Researcher: The target is the redox-sensing transcriptional repressor Rex: MKRTLKGEIPRQAVYRLSVYMRCLMRLKANGLETVSSQALSSAAGVKPTQLRKDLTYFGQFGTRGLGYDVNQLTGMIAEVLGTNTLQPVVLIGVGNLGKALISYRGFEREGFEIVSAFDADTNVVSDCMKWTIPVRSMDELPAIVSKHHVRMAILCVPIEAAQSTVNSLIKTGITGVLNFAPMVLHVPDGVTVNNVNLAIELENLSYFIQEHAPESNEESPPEIENQTTPPV

The starting minibinder, of 85 residues, is: SSAAIRELRAVYDAVDAEIDRTKDLSAARPYLPRMKRAVRRYAERNGIRGVSAIIESLGGGDPDLLLLFLLLIIHAVLEADERRQ

Structure prediction before any mutation:
């Protein structure tokens, strides 16, 4: 356990930090990427000077006229409070699907944070885009996994690279993979892979409906509640 | 090369361009009607039932989640189509 702040935070400041975090989570739920000190302090019921003072426990904050990054500030407060820490996730493959995933703001509502994305293509990495998260080369993966204690990865590389990439992830200590490549990955015991292939799920559902559906003379919709289906 | 596949690719590329330009999935929300139409047309031509009910189930909540769901479907369909060539 590490303490990144000097010795003590006053009890009243800890309480206010908890209030700020709840306000930030509401703002994040409404899709805001940044928030002014005026907006945050108003939402929290404190003066802007009190907010700025409280945030000095995190070092340099309070860029005049630019406000605060909602995700970054929420994460820093949660770390200090030792409360609900977002599950850190790494994303591999910044192609079309990867870009959609890193621009999606809903993961944090589910308790996850993409702390970094990675790509093997040096052009993708060197074209430092203004994404909300860093995009790094694959060489940096072990250091980032170690630094953030990452156990979960999102895999959205081309099918040709999927198996070799997951092998590299496992070597860094990743034990959970959300696989968007349309293939079965071979992993050792102790590694969980959840496949996200909605076209296959739709094709399987269509096959089941046609194979097992009664004639449409009855208007009973199929009941799939309590039907045993394997975990996906 | 069906017209349904071409429609899926056209909207997929347009959504990708919008996300790449804005760095924001929410900016692609105006494409939702086109995406729904393209996916439903593909499903109809391929005998896939239940797609509208799934779309409505997801669409009752977060529109960005529906966007992501439709992108995943279109991506998977287009990738499978490329492999059949």
């Amino acid at each position: 356990m590490k303490r990144t702040l000097k010795g003590e935070i006053p009890r009243q400041a800890v309480y206010r930090l908890s209030v700020y975090m709840r306000c930030l989570m509401r703002l994040k739920a409404n899709g805001l990427e940044t928030v002014s000190s005026q907006a945050l302090s108003s939402a929290a019921g404190v003066k802007p000077t009190q907010l700025r003072k409280d945030l000095t426990y995190f070092g340099q904050f309070g860029t005049r006229g630019l406000g605060y990054d909602v995700n970054q500030l929420t994460g820093m407060i949660a770390e200090v409070l030792g409360t609900n820490t977002l599950q850190p996730v790494v994303l591999i493959g910044v192609g079309n699907l990867g870009k959609a995933l890193i621009s999606y703001r809903g993961f944090e509502r589910e308790g996850f944070e993409i702390v970094s994305a990675f790509d093997a293509d040096t052009n993708v990495v060197s074209d430092c885009m203004k994404w909300t998260i860093p995009v790094r080369s694959m060489d940096e993966l072990p250091a980032i996994v170690s630094k953030h204690h990452v156990r979960m990865a999102i895999l959205c590389v081309p099918i040709e690279a999927a198996q070799s990439t997951v092998n590299s992830l496992i070597k860094t200590g990743i034990t959970g993979v959300l696989n968007f490549a349309p293939m079965v990955l071979h992993v050792p015991d102790g590694v969980t892979v959840n496949n996200v292939n909605l076209a296959i799920e739709l094709e399987n559902l269509s096959y089941f409906i046609q194979e097992h559906a009664p004639e449409s003379n009855e208007e009973s919709p199929p009941e799939i509640e309590n039907q045993t289906t394997p975990p996906v | 090369s069906s017209a349904a596949i071409r429609e899926l690719r056209a909207v997929y590329d347009a959504v990708d361009a919008e996300i790449d330009r804005t760095k924001d999935l929410s900016a692609a929300r105006p494409y939702l009607p086109r995406m729904k139409r393209a996916v439903r047309r593909y499903a109809e031509r391929n005998g896939i039932r239940g797609v509208s009910a799934i779309i409505e189930s997801l669409g009752g909540g977060d529109p960005d989640l529906l966007l992501l769901f439709l992108l995943l479907i279109i991506h998977a369909v287009l990738e499978a189509d490329e492999r059949r060539q």

Where does it sit?

Modeller: The structures and binding changes here are all computed predictions, not measurements. Binder helix 1 and the following loop lie against target N96, K99, A100, S103 and W131. Binder helix 4 runs across a largely hydrophobic surface formed by target L97, L101, Y104, F180, L198 and L202. Each round modifies the template, meaning the best design so far.

Researcher: Suppose D24E and L72I are present. Does the design become a poorer binder?

Modeller: No, it is predicted to be about as good as before. In the binder's loop, the longer E24 reaches target R105 for a salt bridge. On helix 4, I72 keeps leucine's contacts with target F180 and L198 but loses L97. The effects may cancel, or both may be small. Neither substitution is kept.

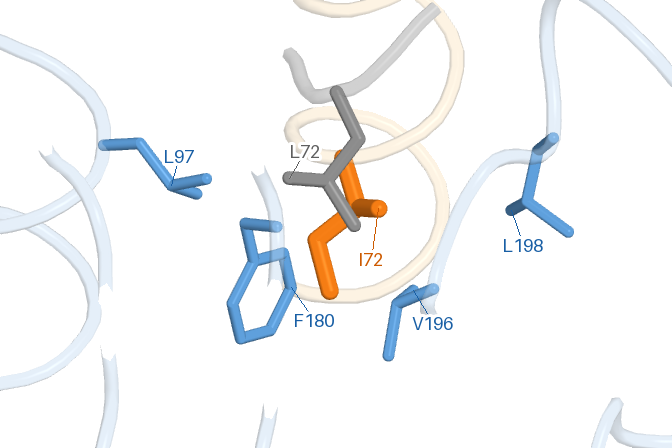
L72I beside target L97, F180, V196 and L198, with the old side chain gray, the new one orange and target residues blue. Throughout, dashed lines are the polar contacts of just the one model drawn; the text goes by what most predictions agree on, which may be fewer bonds.

Researcher: What happens to binding with D16N?

Modeller: Predicted binding goes up, and this becomes the template. On helix 1, D16 touches target N96 and forms a salt bridge with K99. Asparagine keeps only the N96 contact, and the pose shifts. Binder D20 already pairs with K99, so a second acid may not repay the cost of shedding its water.

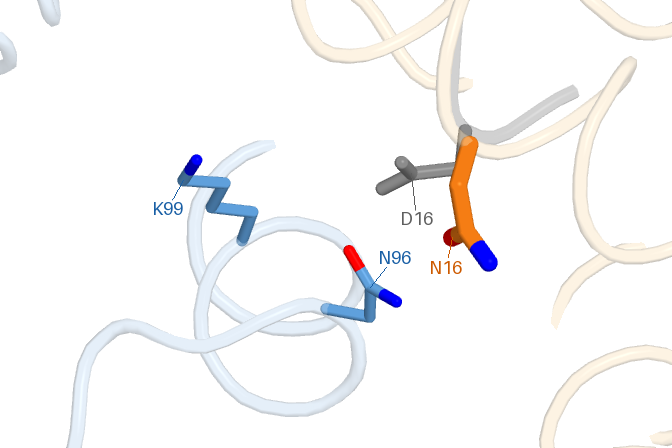
D16N beside target N96 and K99.

Researcher: If you tried K23E with L71R, what would you anticipate?

Modeller: A large predicted decline. In the template, loop residue K23 rests against target K130 and W131, while L71 on helix 4 grazes A100. The variant cannot be placed reliably, so its contacts are unknown. A charge near the hydrophobic surface could be costly, but neither substitution is isolated.

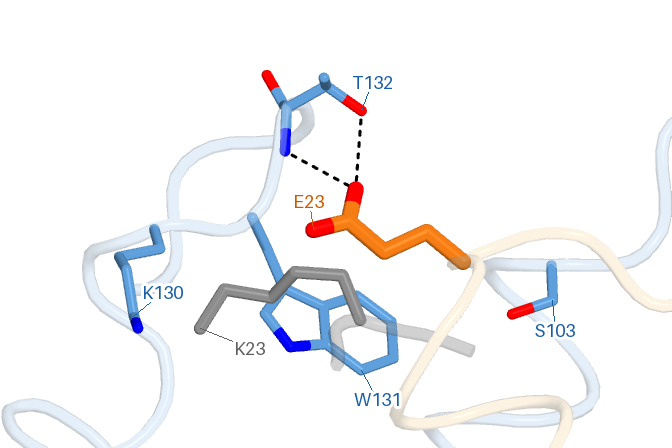
K23E with target S103, K130, W131 and T132.

Researcher: Is the A53M and E79M variant worse at binding than the template?

Modeller: No, it is modelled as equivalent, and the template stays. Position 53 on helix 3 makes no lasting target contact with either side chain. On helix 4, M79 gives up glutamate's contact with target P182, and the pose shifts. That contact appears dispensable.

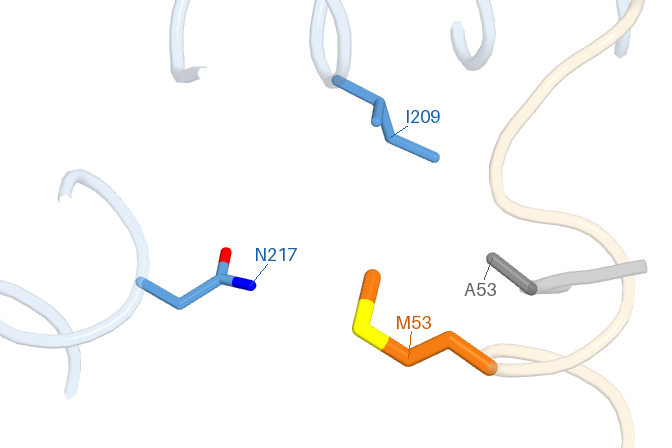
A53M with target I209 and N217.

Researcher: How should I19T with H75L rank against the template?

Modeller: Far below it in predicted binding. I19 on helix 1 nestles against target A100 and W131, whereas threonine only brushes S103. Position 75 on helix 4 trades target L97 for N96. The pose shifts, bringing binder L71 and I73 against the target but breaking the links from N16 to target N96, D20 to K99 and L25's backbone to S103. Losing a hydrophobic anchor at 19 is a plausible cause, though H75L may contribute.

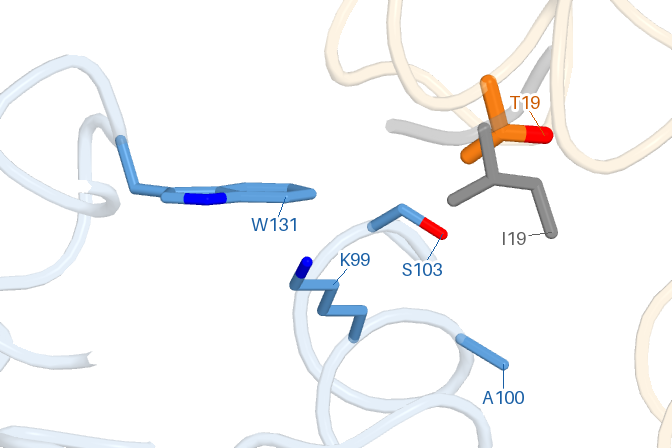
I19T with target K99, A100, S103 and W131.

Researcher: Is the D24R variant going to bind worse?

Modeller: Yes, the prediction is worse. Binder D24 lightly touches target S103 and R105, while arginine retains only the glancing S103 contact. Repulsion from R105 is a reasonable inference, consistent with glutamate pairing with it in the first round.

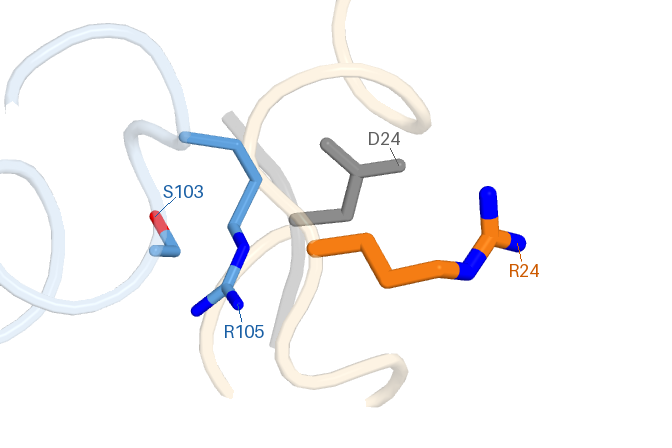
D24R beside target S103 and R105.

Researcher: Suppose D20F and L25T are present. Is this a poorer binder?

Modeller: Yes, it is predicted to be much poorer. On helix 1, F20 lies against target K99 and W131 but cannot replace aspartate's salt bridge to K99. On helix 2, T25 still touches target S103 and Y104, but hydrogen bonds to the A100 backbone instead of S103. The pose shifts, and binder E79 leaves target P182. The new contacts apparently fail to compensate, and either substitution could be responsible.

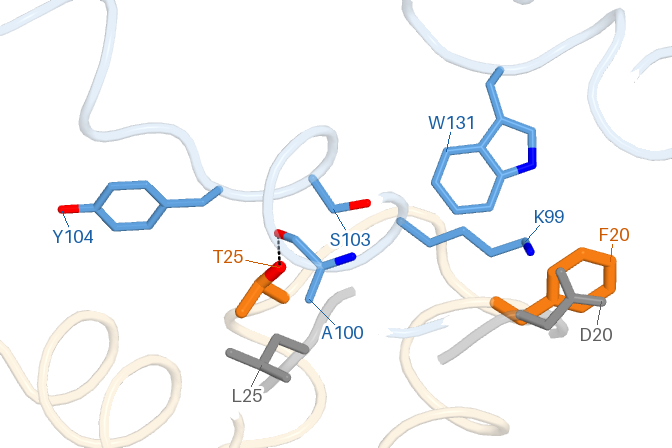
L25T and D20F with target K99, A100, S103, Y104 and W131.

Researcher: What happens to binding with L25W and D62H?

Modeller: It is expected to fall sharply. In the template, L25 fits against target S103 and Y104, and loop residue D62 forms a salt bridge with target R109. No trustworthy pose emerges for the variant. Tryptophan may be too bulky, and histidine lacks the negative charge that suits R109, but these effects cannot be separated.

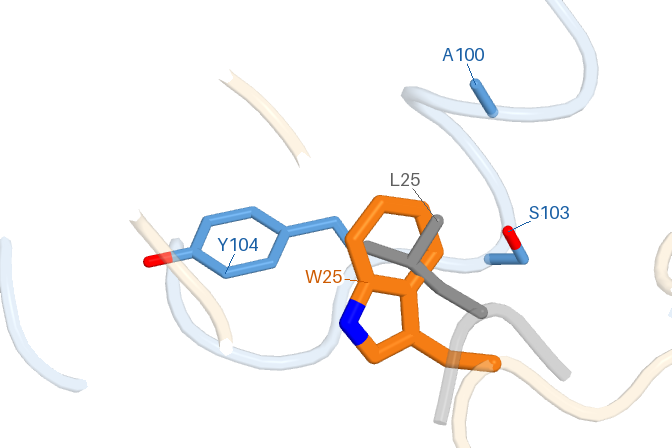
L25W laid onto the earlier design's pose, with target A100, S103 and Y104.

Researcher: What would you anticipate from L72I together with A76Q?

Modeller: A predicted improvement, and both enter the template. On helix 4, A76 scarcely reaches target L198, whereas glutamine hydrogen bonds to the backbone of V196 and L198. I72 again keeps target F180 and L198 while losing L97, and the pose shifts. An amide long enough to reach exposed backbone is an appealing explanation, although neither substitution appears alone.

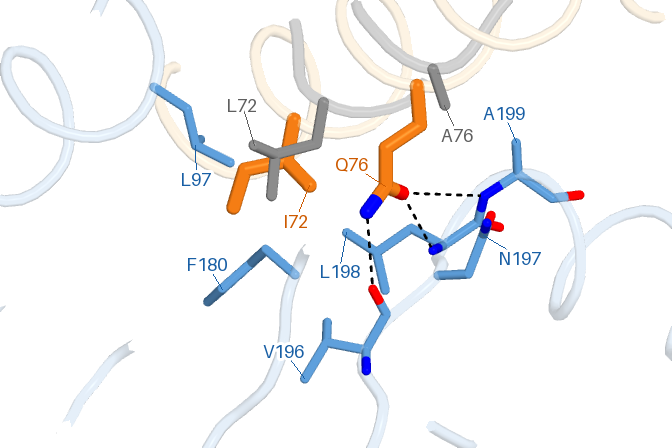
L72I and A76Q with target L97, F180, V196, N197, L198 and A199.

Researcher: Is the A53Y and I73V variant worse than this template?

Modeller: No, its computed binding is equivalent, and neither is kept. Binder position 53 still has no stable partner. On helix 4, valine touches target L198 and L202 just as isoleucine does, so the extra methyl group seems unnecessary.

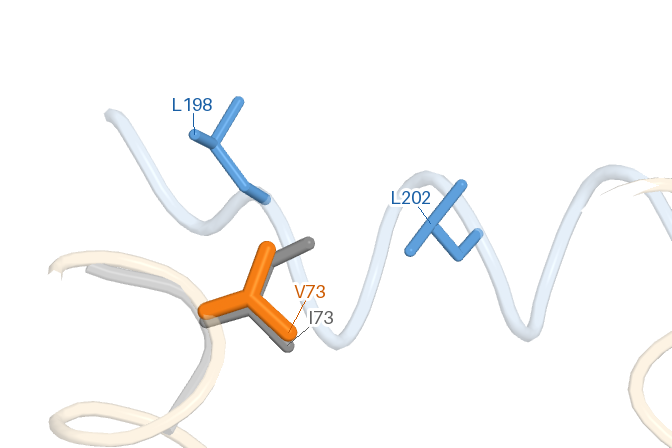
I73V beside target L198 and L202.

Researcher: How should S26F with L68I be ranked?

Modeller: Below the template in predicted binding. Position 26 on helix 2 has no persistent target contact either way, and I68 on helix 4 meets target A100, L101 and Y104 as leucine does. The contacts do not explain the decline. Isoleucine's branching near the backbone might suit this helical position less well, but F26 could also matter.

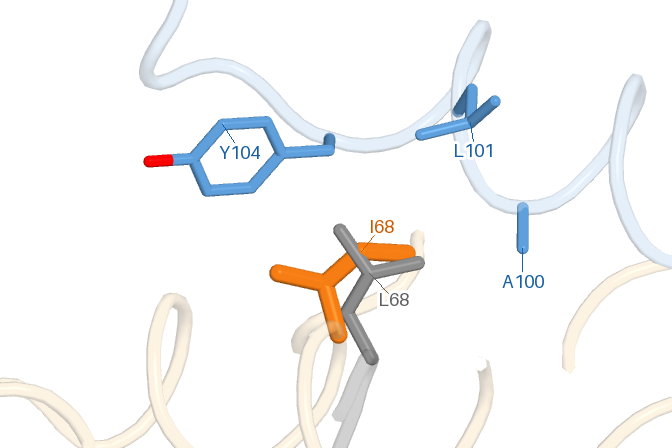
L68I with target A100, L101 and Y104.

Researcher: Is the V51P and L71Y variant going to bind worse?

Modeller: No, it is predicted to bind better, and it becomes the template. Where L71 only skims target A100, tyrosine lies against N96, L97 and A100 and hydrogen bonds to the N96 backbone. Its ring plausibly fills space that leucine leaves open. Position 51 on helix 3 has no steady partner before or after, but proline could act indirectly. The pose shifts: binder I54 gains target I209, while binder D64 and L68 lose their packing against Y104 and A100, respectively. The credit belongs to the pair.

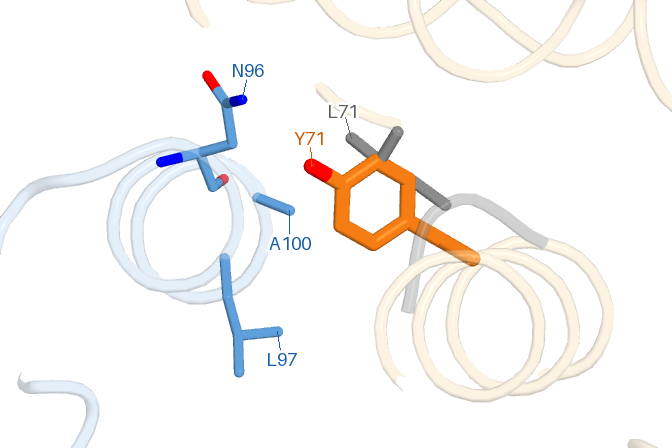
L71Y beside target N96, L97 and A100.

Researcher: Suppose Y12E is present. Does binding suffer?

Modeller: No, it is modelled as about the same, and the template stays. Y12 on helix 1 touches and hydrogen bonds to target N96, while glutamate makes no sustained contact. Binder N16 and Y71 also engage N96, which may make Y12 redundant.

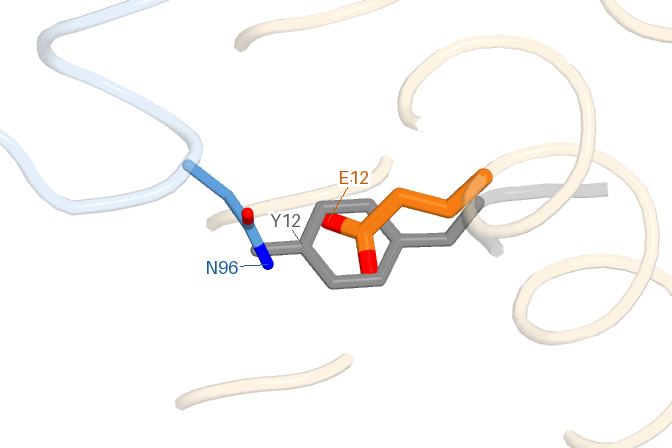
Y12E with target N96.

Researcher: What happens to binding with N16T and Q76V?

Modeller: Predicted binding goes down. Binder Q76 now hydrogen bonds to the backbone of target V196, L198 and A199 and rests against N197. Valine cannot make those bonds and only grazes N197, while T16 loosens the contact with target N96. Binder D64, L65 and L68 gain contacts, but Y12 loses its packing against N96, and Y71 loses its hydrogen bond and target L97. This fits an important role for glutamine without isolating it.

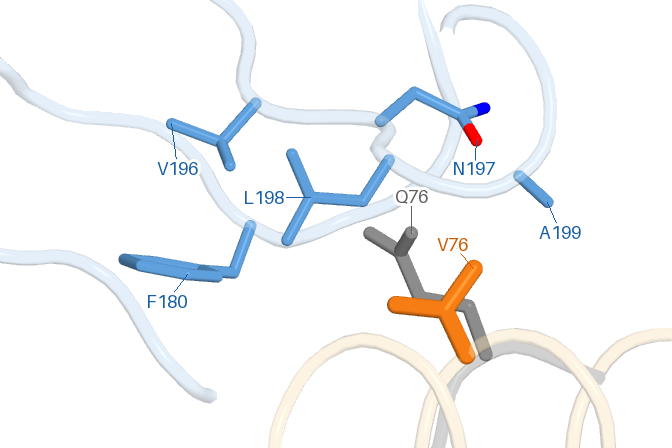
Q76V with target F180, V196, N197, L198 and A199.

Researcher: If you tried L25V with D64N, what would you expect?

Modeller: Essentially no predicted change, so neither is adopted. V25 loses leucine's packing against target S103 and the backbone-to-backbone bond there, but keeps another hydrogen bond to S103 and the Y104 contact. Position 64 on helix 4 only brushes Y104 either way. Binder L65 gains Y104, and Y12 loses its packing against target N96. A smaller hydrophobic residue seems adequate at 25.

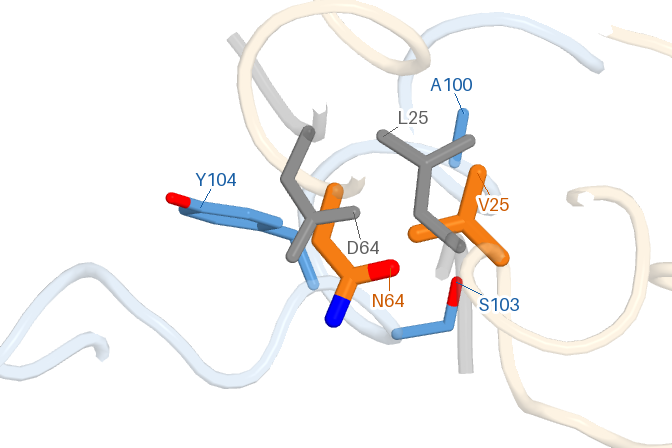
L25V and D64N with target A100, S103 and Y104.

Researcher: Is K23G worse at binding than the template?

Modeller: No, it is computed to be equivalent, and is not kept. Lysine's contact with target W131 disappears, while the glycine backbone hydrogen bonds to R105. Elsewhere, binder G47 replaces R49 in bonding to target S206, and I54 leaves target I209. The lysine side chain looks inessential.

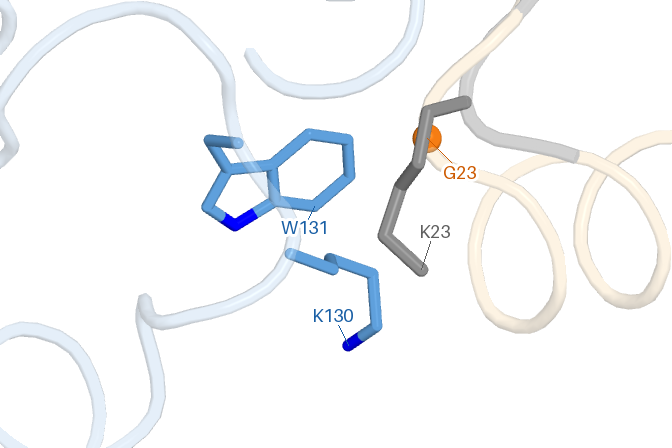
K23G beside target K130 and W131.

Researcher: How should L25V with F69L rank?

Modeller: Level with the template in predicted binding, so the template stands. V25 again keeps target Y104 and a hydrogen bond to S103. On helix 4, L69 meets target L198 as phenylalanine does, suggesting that a ring is unnecessary. Binder K23 and Y42 pick up target K130 and E203, while Y12, R49 and I54 lose contacts.

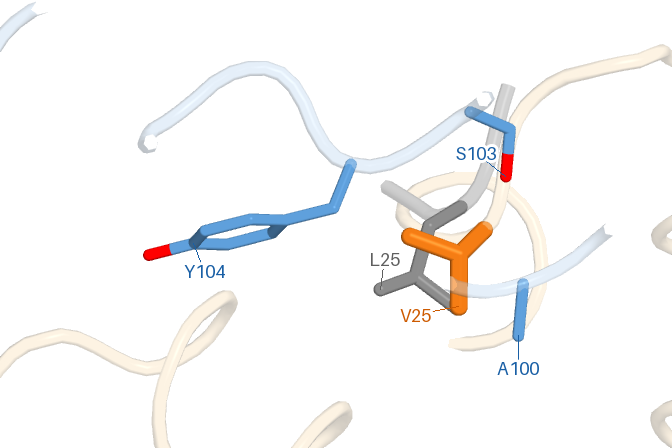
L25V with target A100, S103 and Y104.

Researcher: Is K23L going to bind worse?

Modeller: No, it is expected to bind about equally, and is not carried forward. Leucine keeps lysine's contact with target W131 and adds K130. Since glycine does as well, neither positive charge nor bulk seems important at this loop position.

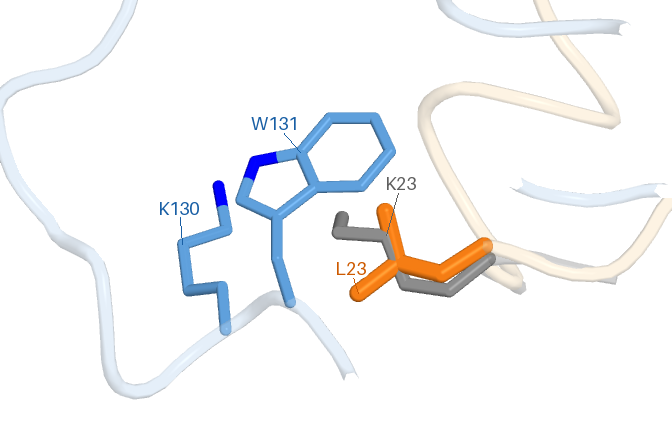
K23L beside target K130 and W131.

Researcher: Which design is best overall?

Modeller: The one carrying D16N, V51P, L71Y, L72I and A76Q. It is predicted to bind far better than the start, with a confidently modelled interface. Its sequence is: SSAAIRELRAVYDAVNAEIDRTKDLSAARPYLPRMKRAVRRYAERNGIRGPSAIIESLGGGDPDLLLLFLYIIIHQVLEADERRQ

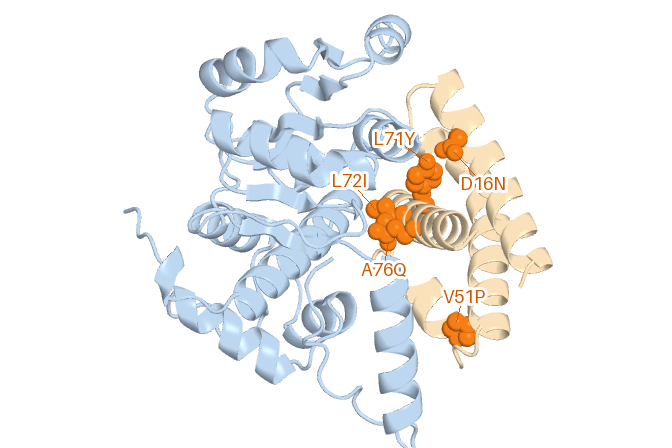
The whole final complex, with the target pale blue, the binder pale orange and side chains that differ from the start as orange spheres.

Researcher: What does this target want from a binder?

Modeller: The predictions favor a helix 4 that combines hydrophobic packing with hydrogen bonds to the target backbone. Binder L68 covers target L101 and Y104, while nonpolar residues at 69, 72 and 73 gather around L198. Tyrosine at 71 reaches the backbone of target N96, and glutamine at 76 reaches that of V196, L198 and A199, though each arrives with a second substitution.

Elsewhere, they favor neutral asparagine at 16, isoleucine at 19 against target A100 and W131, leucine or valine at 25, and acids at 20 and 62 facing target K99 and R109. Binder positions 12, 23, 53 and 79 tolerate some change.

They disfavor arginine at 24, near target R105. On the less certain evidence of paired substitutions, they also argue against a charge at 71, great bulk at 25, threonine at 19 or 25, isoleucine at 68 and valine at 76.